Minibinder mutations against a Penaeus ig-h3-like protein

Target sequence: MFRGFGTVILAGLVLAVHGGHPRQVRQVEASGNLAEVLSGRGFSTLVDLVVKAGLADTVSNNGPFTVFAPTNDAFAALDPKLVNYLLQNPQVLKNVLLYHVLPGQVFSSSLEDDLVANSAQGRSVRVNLFANPAGVVVNGVDVIEADIPASNGVVHVVDKVLLPPKGTVVDTLLGDERFTTLVAAVTAAGLADTLASDGPFTVFAPTNDAFAKLPPGTVDSLLQDVPALQKVLLRHVVPSTLYSRALLGNSFSTASQDQLSVSQDSFGRVTASTSANTALVTIPNTPASNGVIHVIDTVI

Starting binder sequence: MTESEKMVNIIFKRIKFLLEENTPGSRKQAFTILRYVQKYFSKEAQKKLYKALFEELPQFKQEIEDFIKAAEQ

The predicted pose of the binder on its target:
């Protein structure tokens, strides 16, 4: 692995005519196919898994591909039970690895905010861009180095393993017992298909404990007043993909047309506020196929 | 009551209200909710919901059974 080749060229534009550092592009161009580039740069866990999944020939000889390559540290952060399961189940491992692969060469310069692209596995990834500081995320995962060329593709380095989302924001909430009240309310309001649509959606999702803080009978009253129920629920939805990095210090119009603002206090706590209430964001950045979920401790 | 039972009870209350209102619009909304329940909820939750609806709203039992049958294609 050459540390000198690990330049932070997220946009891919710094070397258009090789002007800023003309020899850096030459170094990268000589690296070989995707498998050779990944191996030469020390992505040893990824390369080992590619071999175990039977993808070595595909990554070496087919393409062109775009590969979101997790670091060795990214793989080390996975639940050991999940890692063992993947090693024991090569077809499942193959599907996870193919989720990191897009057909074609997708350079960072061609990325647009909220781009949805189909992976080679079949399920899509969602790309979002930031300006201050400039950055790219894929399903909310940081791209920490972009536009590493290979003879049959391009590599973008990510700091976490990409796992396909469970599904839409609705599917994701359904799979988690902390949100049974929210799911029931969304269903009762007739909003399930709306929130299961292409979106994009950012959902500030109150837990069951958050609903329990409401005065007794509040949910029962809302069940008898669907316009009010819909307004409360849609106040928790912004029709954009907003990971926590995009939220801080900003205000947004919700799907109910109420204003939602996000701030961070001196202790690093992140709050989401409407005119009705303020909630602590307890777990940010849960990705879904059609957006992102931020868990909150209070109904806003 | 379990979280699953609380969820079913919330859905039941809303469907009951709509079916008792019994306008074409309110019936459409009730069956939209039932379609969501079939699509998203476990079979156990569906059975609990149908049992409650059949017990509390027997006048709608046949229409609900027809809906279930049509959805099982």
């Amino acid at each position: 692995m050459f540390r000198g080749f690990g330049t932070v060229i997220l946009a891919g534009l710094v070397l258009a005519v090789h002007g800023g550092h003309p020899r850096q592009v030459r170094q990268v161009e000589a690296s070989g196919n995707l498998a050779e580039v990944l191996s030469g740069r020390g992505f040893s866990t990824l390369v080992d898994l590619v071999v175990k999944a039977g993808l070595a020939d595909t990554v070496s000889n087919n393409g062109p591909f775009t590969v979101f390559a997790p670091t060795n540290d990214a793989f080390a952060a996975l639940d050991p039970k999940l890692v063992n399961y993947l090693l024991q189940n090569p077809q499942v491992l193959k599907n996870v690895l193919l989720y990191h692969v897009l057909p074609g060469q997708v350079f960072s310069s061609s990325l647009e905010d909220d781009l949805v692209a189909n992976s080679a596995q079949g399920r899509s990834v969602r790309v979002n861009l930031f300006a201050n500081p400039a950055g790219v995320v894929v399903n909310g995962v940081d791209v920490i180095e972009a536009d590493i060329p290979a003879s049959n593709g391009v590599v973008h380095v990510v700091d976490k393993v990409l796992l396909p989302p469970k599904g839409t924001v609705v599917d994701t909430l359904l799979g988690d017992e902390r949100f049974t009240t929210l799911v029931a309310a969304v269903t009762a309001a007739g909003l399930a298909d709306t929130l299961a649509s292409d979106g994009p959606f950012t959902v500030f999702a109150p837990t069951n404990d958050a609903f329990a803080k409401l005065p007794p009978g509040t949910v029962d009253s809302l069940l008898q007043d669907v316009p009010a129920l819909q307004k409360v629920l849609l106040r928790h939805v912004v029709p954009s993909t907003l990971y926590s990095r995009a939220l801080l210090g900003n205000s947004f119009s919700t799907a109910s047309q109420d204003q939602l603002s996000v701030s961070q206090d001196s202790f690093g706590r992140v709050t989401a506020s409407t005119s009705a209430n303020t909630a602590l964001v307890t777990i940010p950045n849960t990705p879904a196929s059609n957006g992102v979920i931020h868990v909150i401790d209070t109904v806003i | 009551m379990t979280e699953s039972e609380k969820m079913v009870n919330i859905i039941f209350k809303r469907i009951k209200f709509l079916l008792e209102e019994n306008t074409p619009g309110s019936r459409k909304q009730a069956f939209t909710i039932l379609r969501y329940v079939q699509k998203y909820f476990s079979k156990e939750a569906q059975k609990k919901l149908y049992k409650a609806l059949f017990e509390e709203l027997p006048q709608f039992k046949q229409e609900i059974e027809d809906f279930i049958k049509a959805a099982e294609q």

The target was transforming growth factor-beta-induced protein ig-h3-like from Penaeus, possibly a single domain of it, and the binder was a helical minibinder of 73 residues. None of these binders was made or assayed; all structures and binding effects are predictions.

The site was largely helical. The target stretch from Thr180 to Ala188 formed its middle, presenting small threonine and alanine side chains to the binder's first two helices. On one flank, target Asp220, Leu223, Gln224 and Val226 faced binder helix 1. On the other, target Val170, Leu174, Gly190, Ala192 and Asp193 faced helix 2 and the loop after it. The starting design served as the first running best.

Design 1. The first mutation was M7R, which was predicted to hurt binding severely. Binder Met7, in helix 1, had rested against target Thr180 and Ala184, and with arginine there the binder could not be placed reliably. Burying a charge against these small, uncharged residues was probably costly.

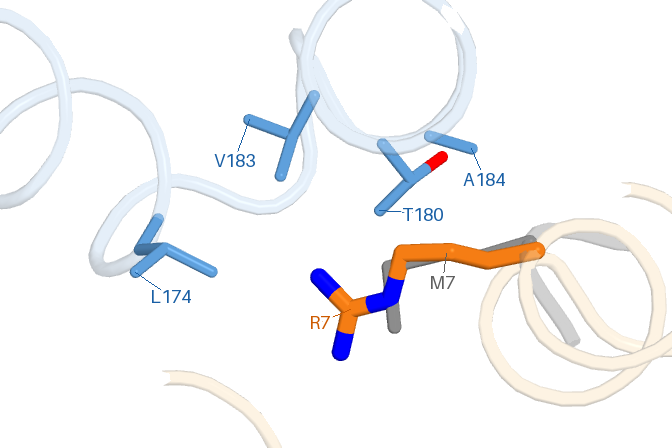
M7R beside target Leu174, Thr180, Val183 and Ala184, with the old side chain in gray, the new one in orange and target residues in blue. Dashes in these pictures mark polar contacts in a single prediction; some don't hold up in repeat predictions, and the text doesn't count them.

Design 2. In comparison to the running best, the binder carrying M7F+R35L showed a large loss of predicted affinity. It put a rigid ring where Met7 had met target Thr180 and Ala184, and removed the salt bridge from Arg35, in binder helix 2, to target Asp193. No dependable complex emerged, and this design alone could not apportion the loss.

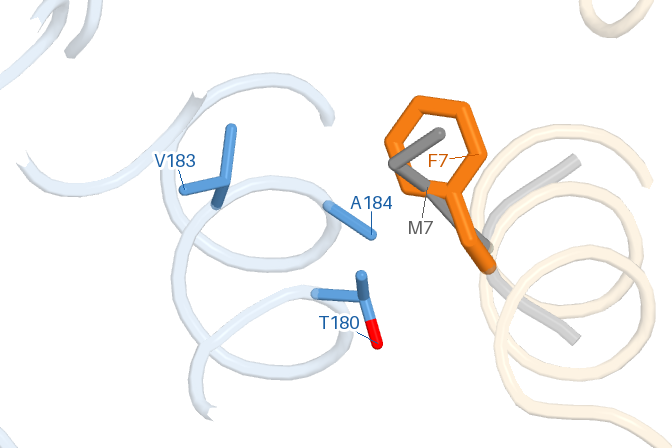
M7F with target Thr180, Val183 and Ala184.

Design 3. Next came M7L+I10T, predicted to be far looser than the running best. Binder Ile10, in helix 1, had reached target Thr181, Ala184 and Leu223, linking the middle of the site to one flank. Threonine offered less nonpolar surface, while leucine at position 7 was shorter than methionine and branched. Either could have spoiled the fit, but the binding geometry was too uncertain to tell.

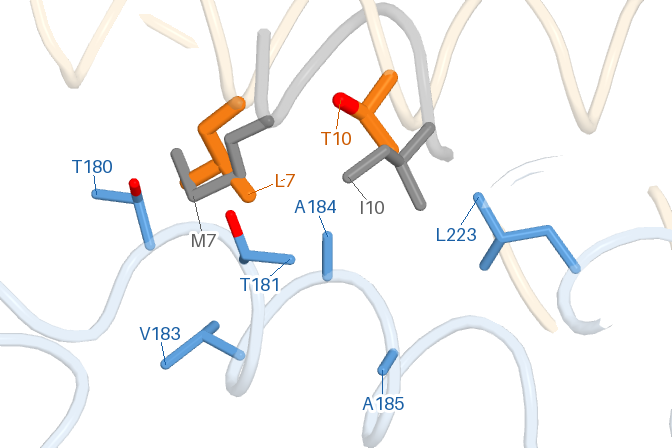
M7L+I10T among target Thr180, Thr181, Val183, Ala184, Ala185 and Leu223.

Design 4. V37A was worth a look, because it greatly impaired modelled binding. Binder Val37, in helix 2, had only grazed target Thr187, yet the alanine variant had no well-defined position on the target. So light a contact did not explain the loss; valine may have supported the packing of the binder's own helices.

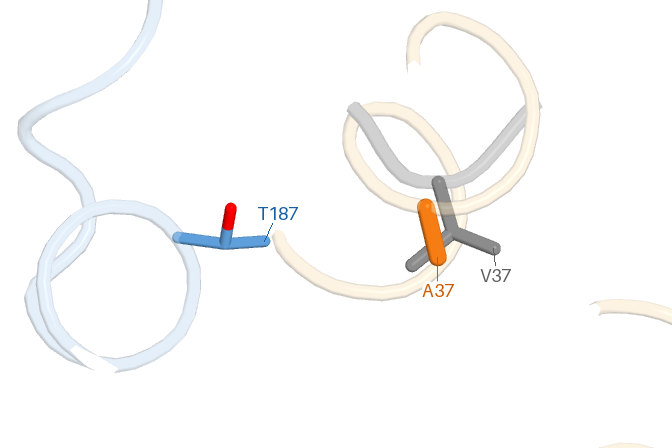
V37A opposite target Thr187.

Design 5. Consider F41S, which was predicted to hurt binding. From the loop after helix 2, binder Phe41 had covered target Leu174, Val183 and Thr187. The serine variant gave no trustworthy arrangement, plausibly because a small polar side chain could not cover this mostly nonpolar patch.

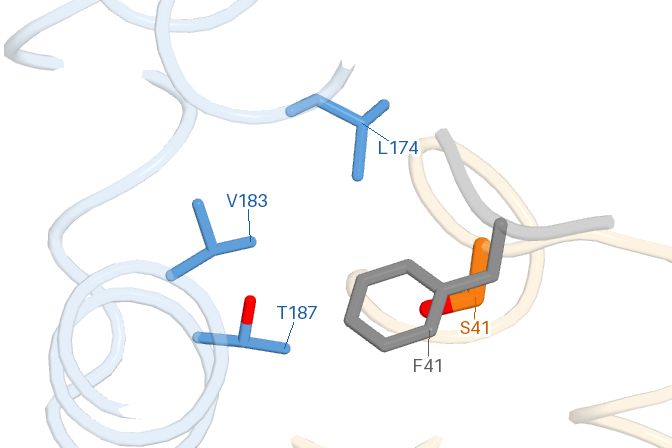
F41S with target Leu174, Val183 and Thr187.

Design 6. Against the running best, the binder carrying R14W showed a steep drop in computed affinity. Binder Arg14, in helix 1, had lain along target Ala188, Leu223 and Val226 and hydrogen-bonded to the Leu223 backbone. Tryptophan left the docking unresolved. Its rigid ring presumably could not reproduce the combination of a flexible nonpolar stem and a hydrogen-bonding tip.

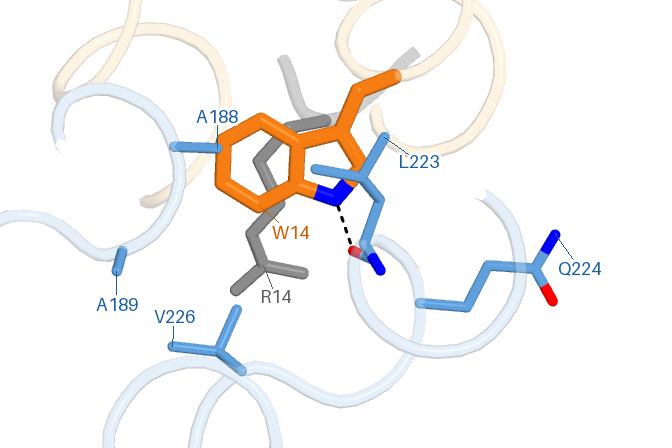
R14W with target Ala188, Ala189, Leu223, Gln224 and Val226.

Design 7. Flagging I33F: by prediction, it was much looser than the running best. Binder Ile33, in helix 2, had sat against target Thr187 and Ala188, and no convincing complex was obtained with phenylalanine. Both side chains are hydrophobic, which suggested a problem of size or shape where the helices came together.

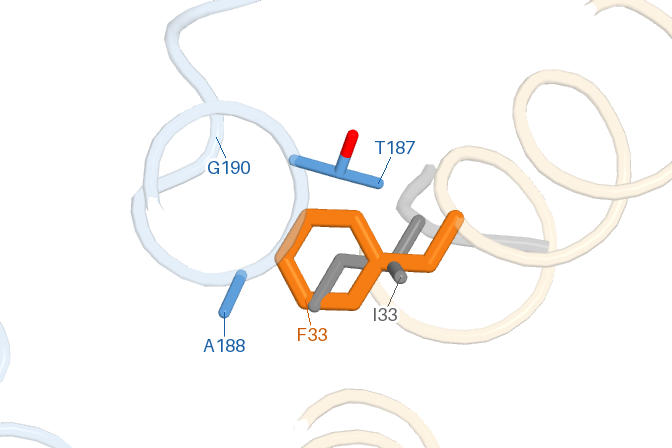
I33F facing target Thr187, Ala188 and Gly190.

Design 8. F17Y+Y40V merited a look, because it impaired predicted binding. Binder Phe17, in helix 1, had contacted target Gln224, while Tyr40, in helix 2, had leaned on target Val170 and Ala192. The double mutant could not be positioned with confidence. Valine's shorter reach was a plausible cause, though the hydroxyl added at position 17 could not be ruled out.

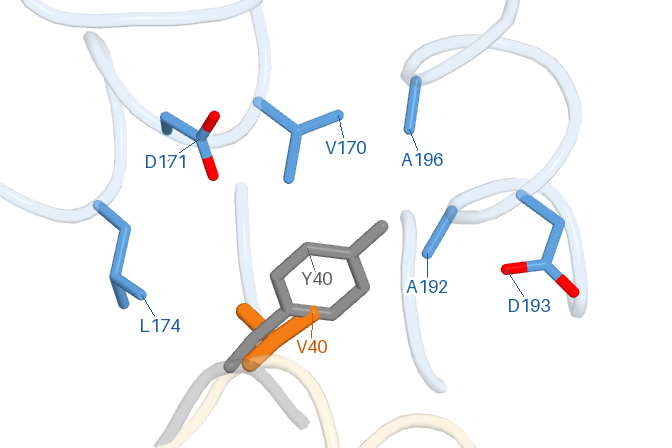
Y40V with target Val170, Asp171, Leu174, Ala192, Asp193 and Ala196.

Design 9. Take M7F by itself: it was predicted to hurt binding badly. Replacing the methionine that lay on target Thr180 and Ala184 again left no reliable complex. This mutation was therefore sufficient for a loss like that in design 2, perhaps because a ring could not bend to follow the target helix.

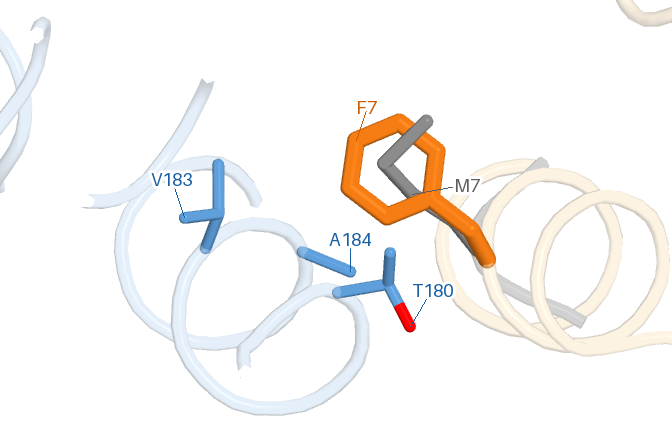
M7F next to target Thr180, Val183 and Ala184.

Design 10. Compared with the running best, the binder carrying only R35L showed a loss of predicted affinity, though a smaller one than with M7F. Leucine could not keep binder Arg35's salt bridge to target Asp193, and the binder's placement became uncertain. This suggested that a polar partner for the aspartate was useful.

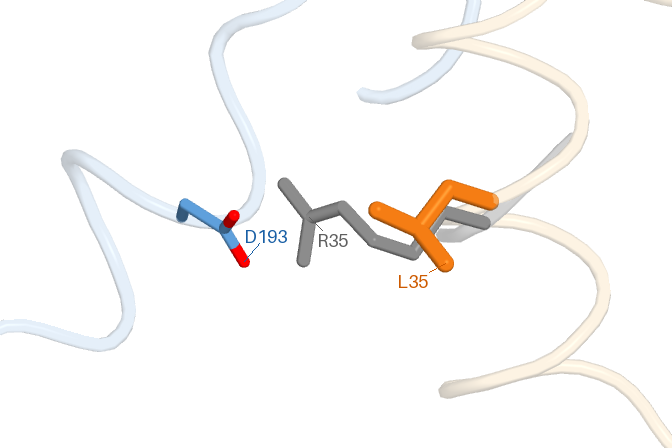
R35L opposite target Asp193.

Design 11. Flagging Y36Q+A52L: it was predicted to be tighter than the running best. Binder Tyr36, in helix 2, had contacted target Thr187, Gly190, Ala192 and Asp193 and hydrogen-bonded to the Gly190 backbone. Gln36 lay against Gly190 and Ala192 and hydrogen-bonded to the backbone of both, while binder Tyr40 gained contact with target Ala196. A slim amide, able to donate and accept hydrogen bonds, may have suited this exposed backbone better than a ring. Position 52, in binder helix 3, had no lasting target contact before or after, but an indirect contribution from leucine remained possible. Both mutations were carried forward in the new running best.

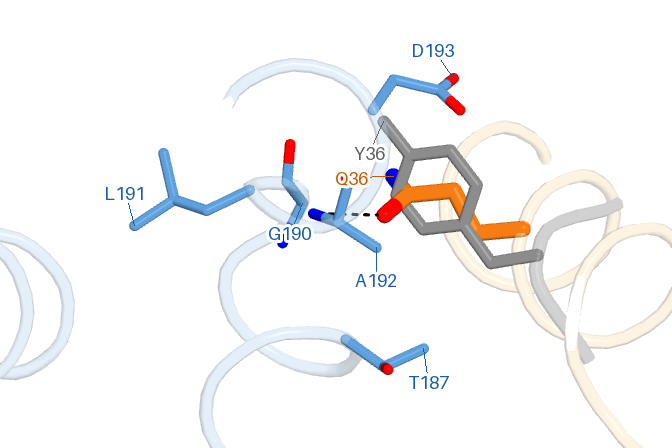
Y36Q with target Thr187, Gly190, Leu191, Ala192 and Asp193.

Design 12. K13G was worth a look, because it left predicted binding about where it was. Binder Lys13, in helix 1, had formed a salt bridge with target Asp220 and touched Leu223; glycine did neither. Elsewhere, binder Glu3 gained contact with target Glu177 and binder Met7 with target Val183, while binder Arg14 lost target Val226. Binder Gln36 traded its hydrogen bond to the target backbone at Gly190 for one at Thr187. The salt bridge may have contributed little, or these shifts may have offset its loss. The mutation was not kept.

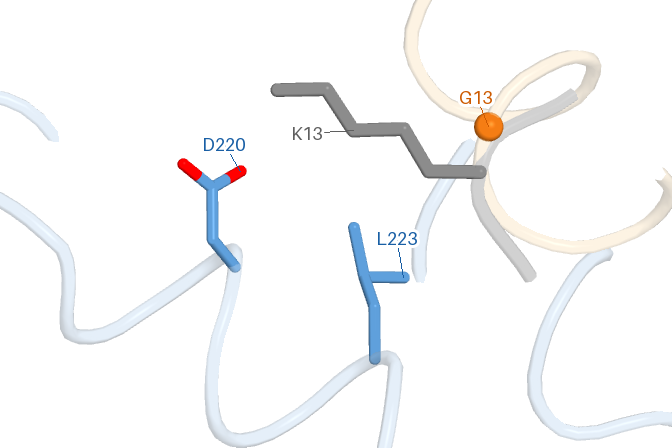
K13G beside target Asp220 and Leu223.

Design 13. Let's talk about Y40W, which was predicted to hurt binding. In the running best, binder Tyr40 lay against target Val170, Leu174, Ala192 and Ala196 and hydrogen-bonded to Asp193. Tryptophan retained most of that packing but lost Ala192 and the hydrogen bond. Those losses seemed to outweigh both the larger ring and new packing between binder Lys13 and target Asp220.

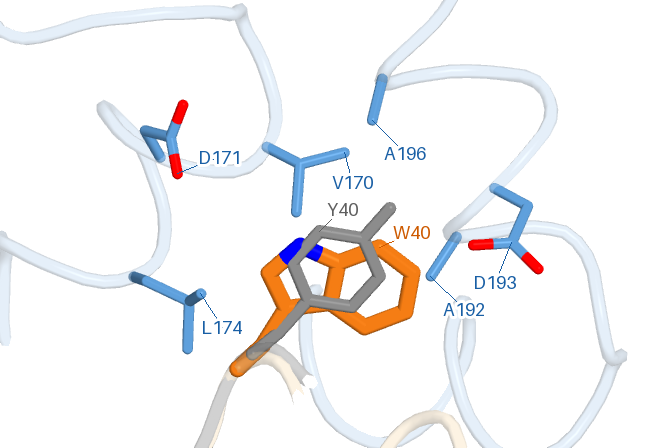
Y40W among target Val170, Asp171, Leu174, Ala192, Asp193 and Ala196.

Design 14. In comparison to the running best, the binder carrying Y40I showed lower computed affinity. Isoleucine merely brushed target Val170, Leu174, Thr187 and Ala192 and offered Asp193 no hydrogen bond. Binder Gln36 also lost its bond to the target Ala192 backbone. Hydrophobicity alone appeared insufficient here without tyrosine's reach and hydroxyl.

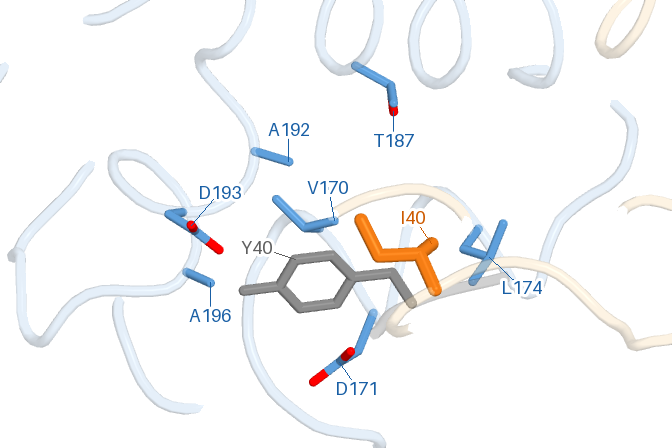
Y40I with target Val170, Leu174, Thr187, Ala192, Asp193 and Ala196.

Design 15. Next was M7F+I33L, expected to be far looser than the running best. Binder Met7 had met target Thr180 and Ala184, and binder Ile33 had met target Thr187 and Ala188; with both replaced, no credible bound arrangement was found. Since M7F alone had caused a large loss in the starting design, little could be concluded about leucine at position 33.

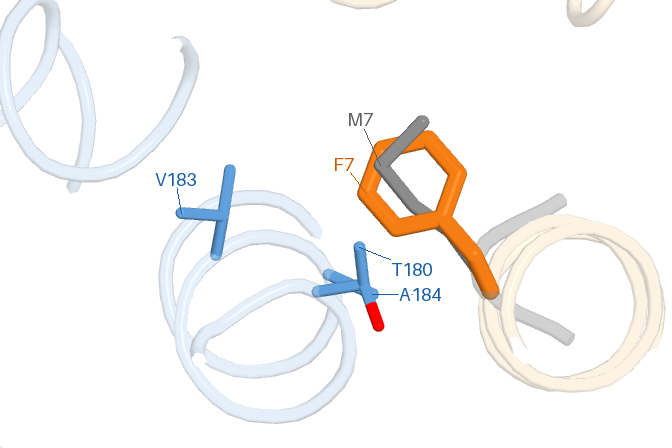
M7F facing target Thr180, Val183 and Ala184.

Design 16. M7W deserved a look, because it sharply impaired modelled binding. Despite its size, tryptophan only skimmed target Thr180 and Ala184, where methionine had packed. The binder shifted, and its Glu3 lost packing against target Thr180. The ring probably pushed the helix out of place, consistent with a space that suited a slender side chain.

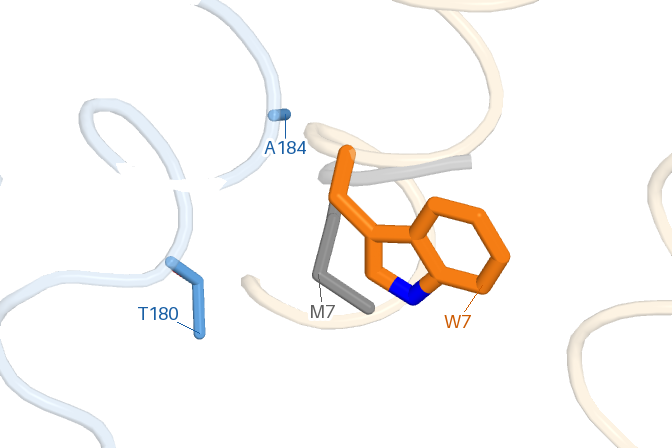
M7W beside target Thr180 and Ala184.

Design 17. Consider F17M, which was predicted to help binding. Binder Phe17 had rested on target Gln224, whereas methionine reached Leu223 as well. Its flexible chain may have settled onto nonpolar surface that the ring missed. Across the interface, binder Gln36 gained a hydrogen bond to the backbone of target Asp193 and lost the one to Gly190. The mutation was carried forward.

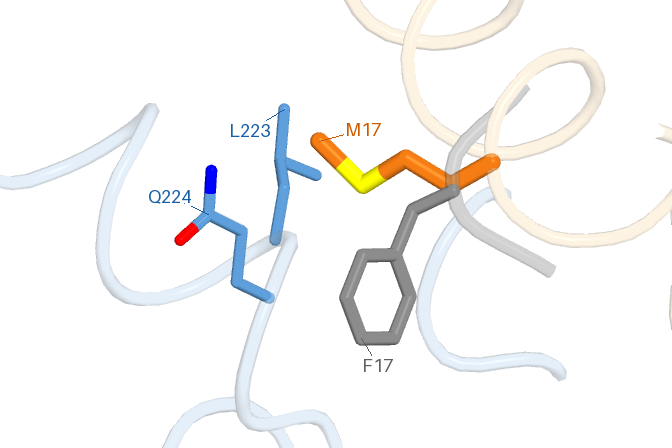
F17M with target Leu223 and Gln224.

The best overall was design 17, carrying F17M+Y36Q+A52L. It was predicted to bind far better than the starting design, and its interface was modelled with confidence.

Final binder sequence: MTESEKMVNIIFKRIKMLLEENTPGSRKQAFTILRQVQKYFSKEAQKKLYKLLFEELPQFKQEIEDFIKAAEQ

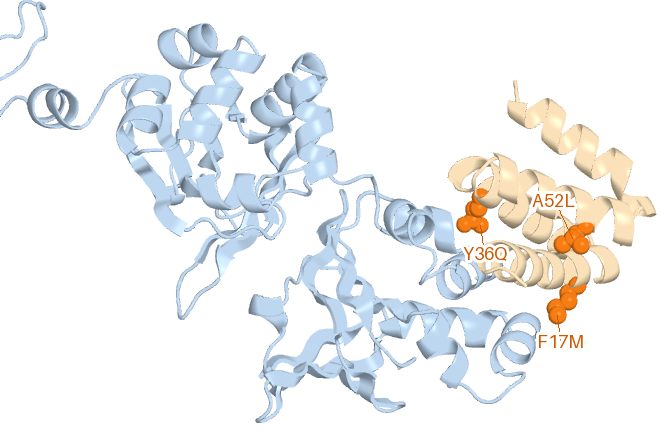
The whole final complex, with the target in pale blue, the binder in pale orange and the side chains of F17M+Y36Q+A52L as orange spheres.

In the middle of the site, the predictions favored closely fitted aliphatic side chains against target Thr180, Ala184, Thr187 and Ala188, supplied by binder Met7, Ile10, Ile11 and Ile33. Every design that replaced Met7 fared far worse, although leucine was tried only alongside another mutation. Ile10 was never changed alone, and neither Ile11 nor Glu3, which hydrogen-bonded to target Thr180 and Asn208, was varied, so their importance was inferred mainly from contacts.

On the flanks, the predictions favored a mix of packing and hydrogen bonding. Around target Leu223, that meant long, flexible side chains, binder Arg14 and Met17, while Lys13 appeared dispensable. On the other side, it meant binder Phe41 over target Leu174 and Val183, and Tyr40 spanning nonpolar surface with its hydroxyl at target Asp193. Binder Gln36 engaged the nearby target backbone, though its predicted benefit was seen only together with Leu52. Target Asp193 also seemed to want a positive partner, which was binder Arg35 in the starting complex and Lys39 in the final one.

The predictions argued against arginine or aromatic rings at binder position 7, bulky rings at 14 and 33, shrinking Val37 or Phe41, making position 35 nonpolar, and exchanging Tyr40 for either a larger ring or a short branched side chain.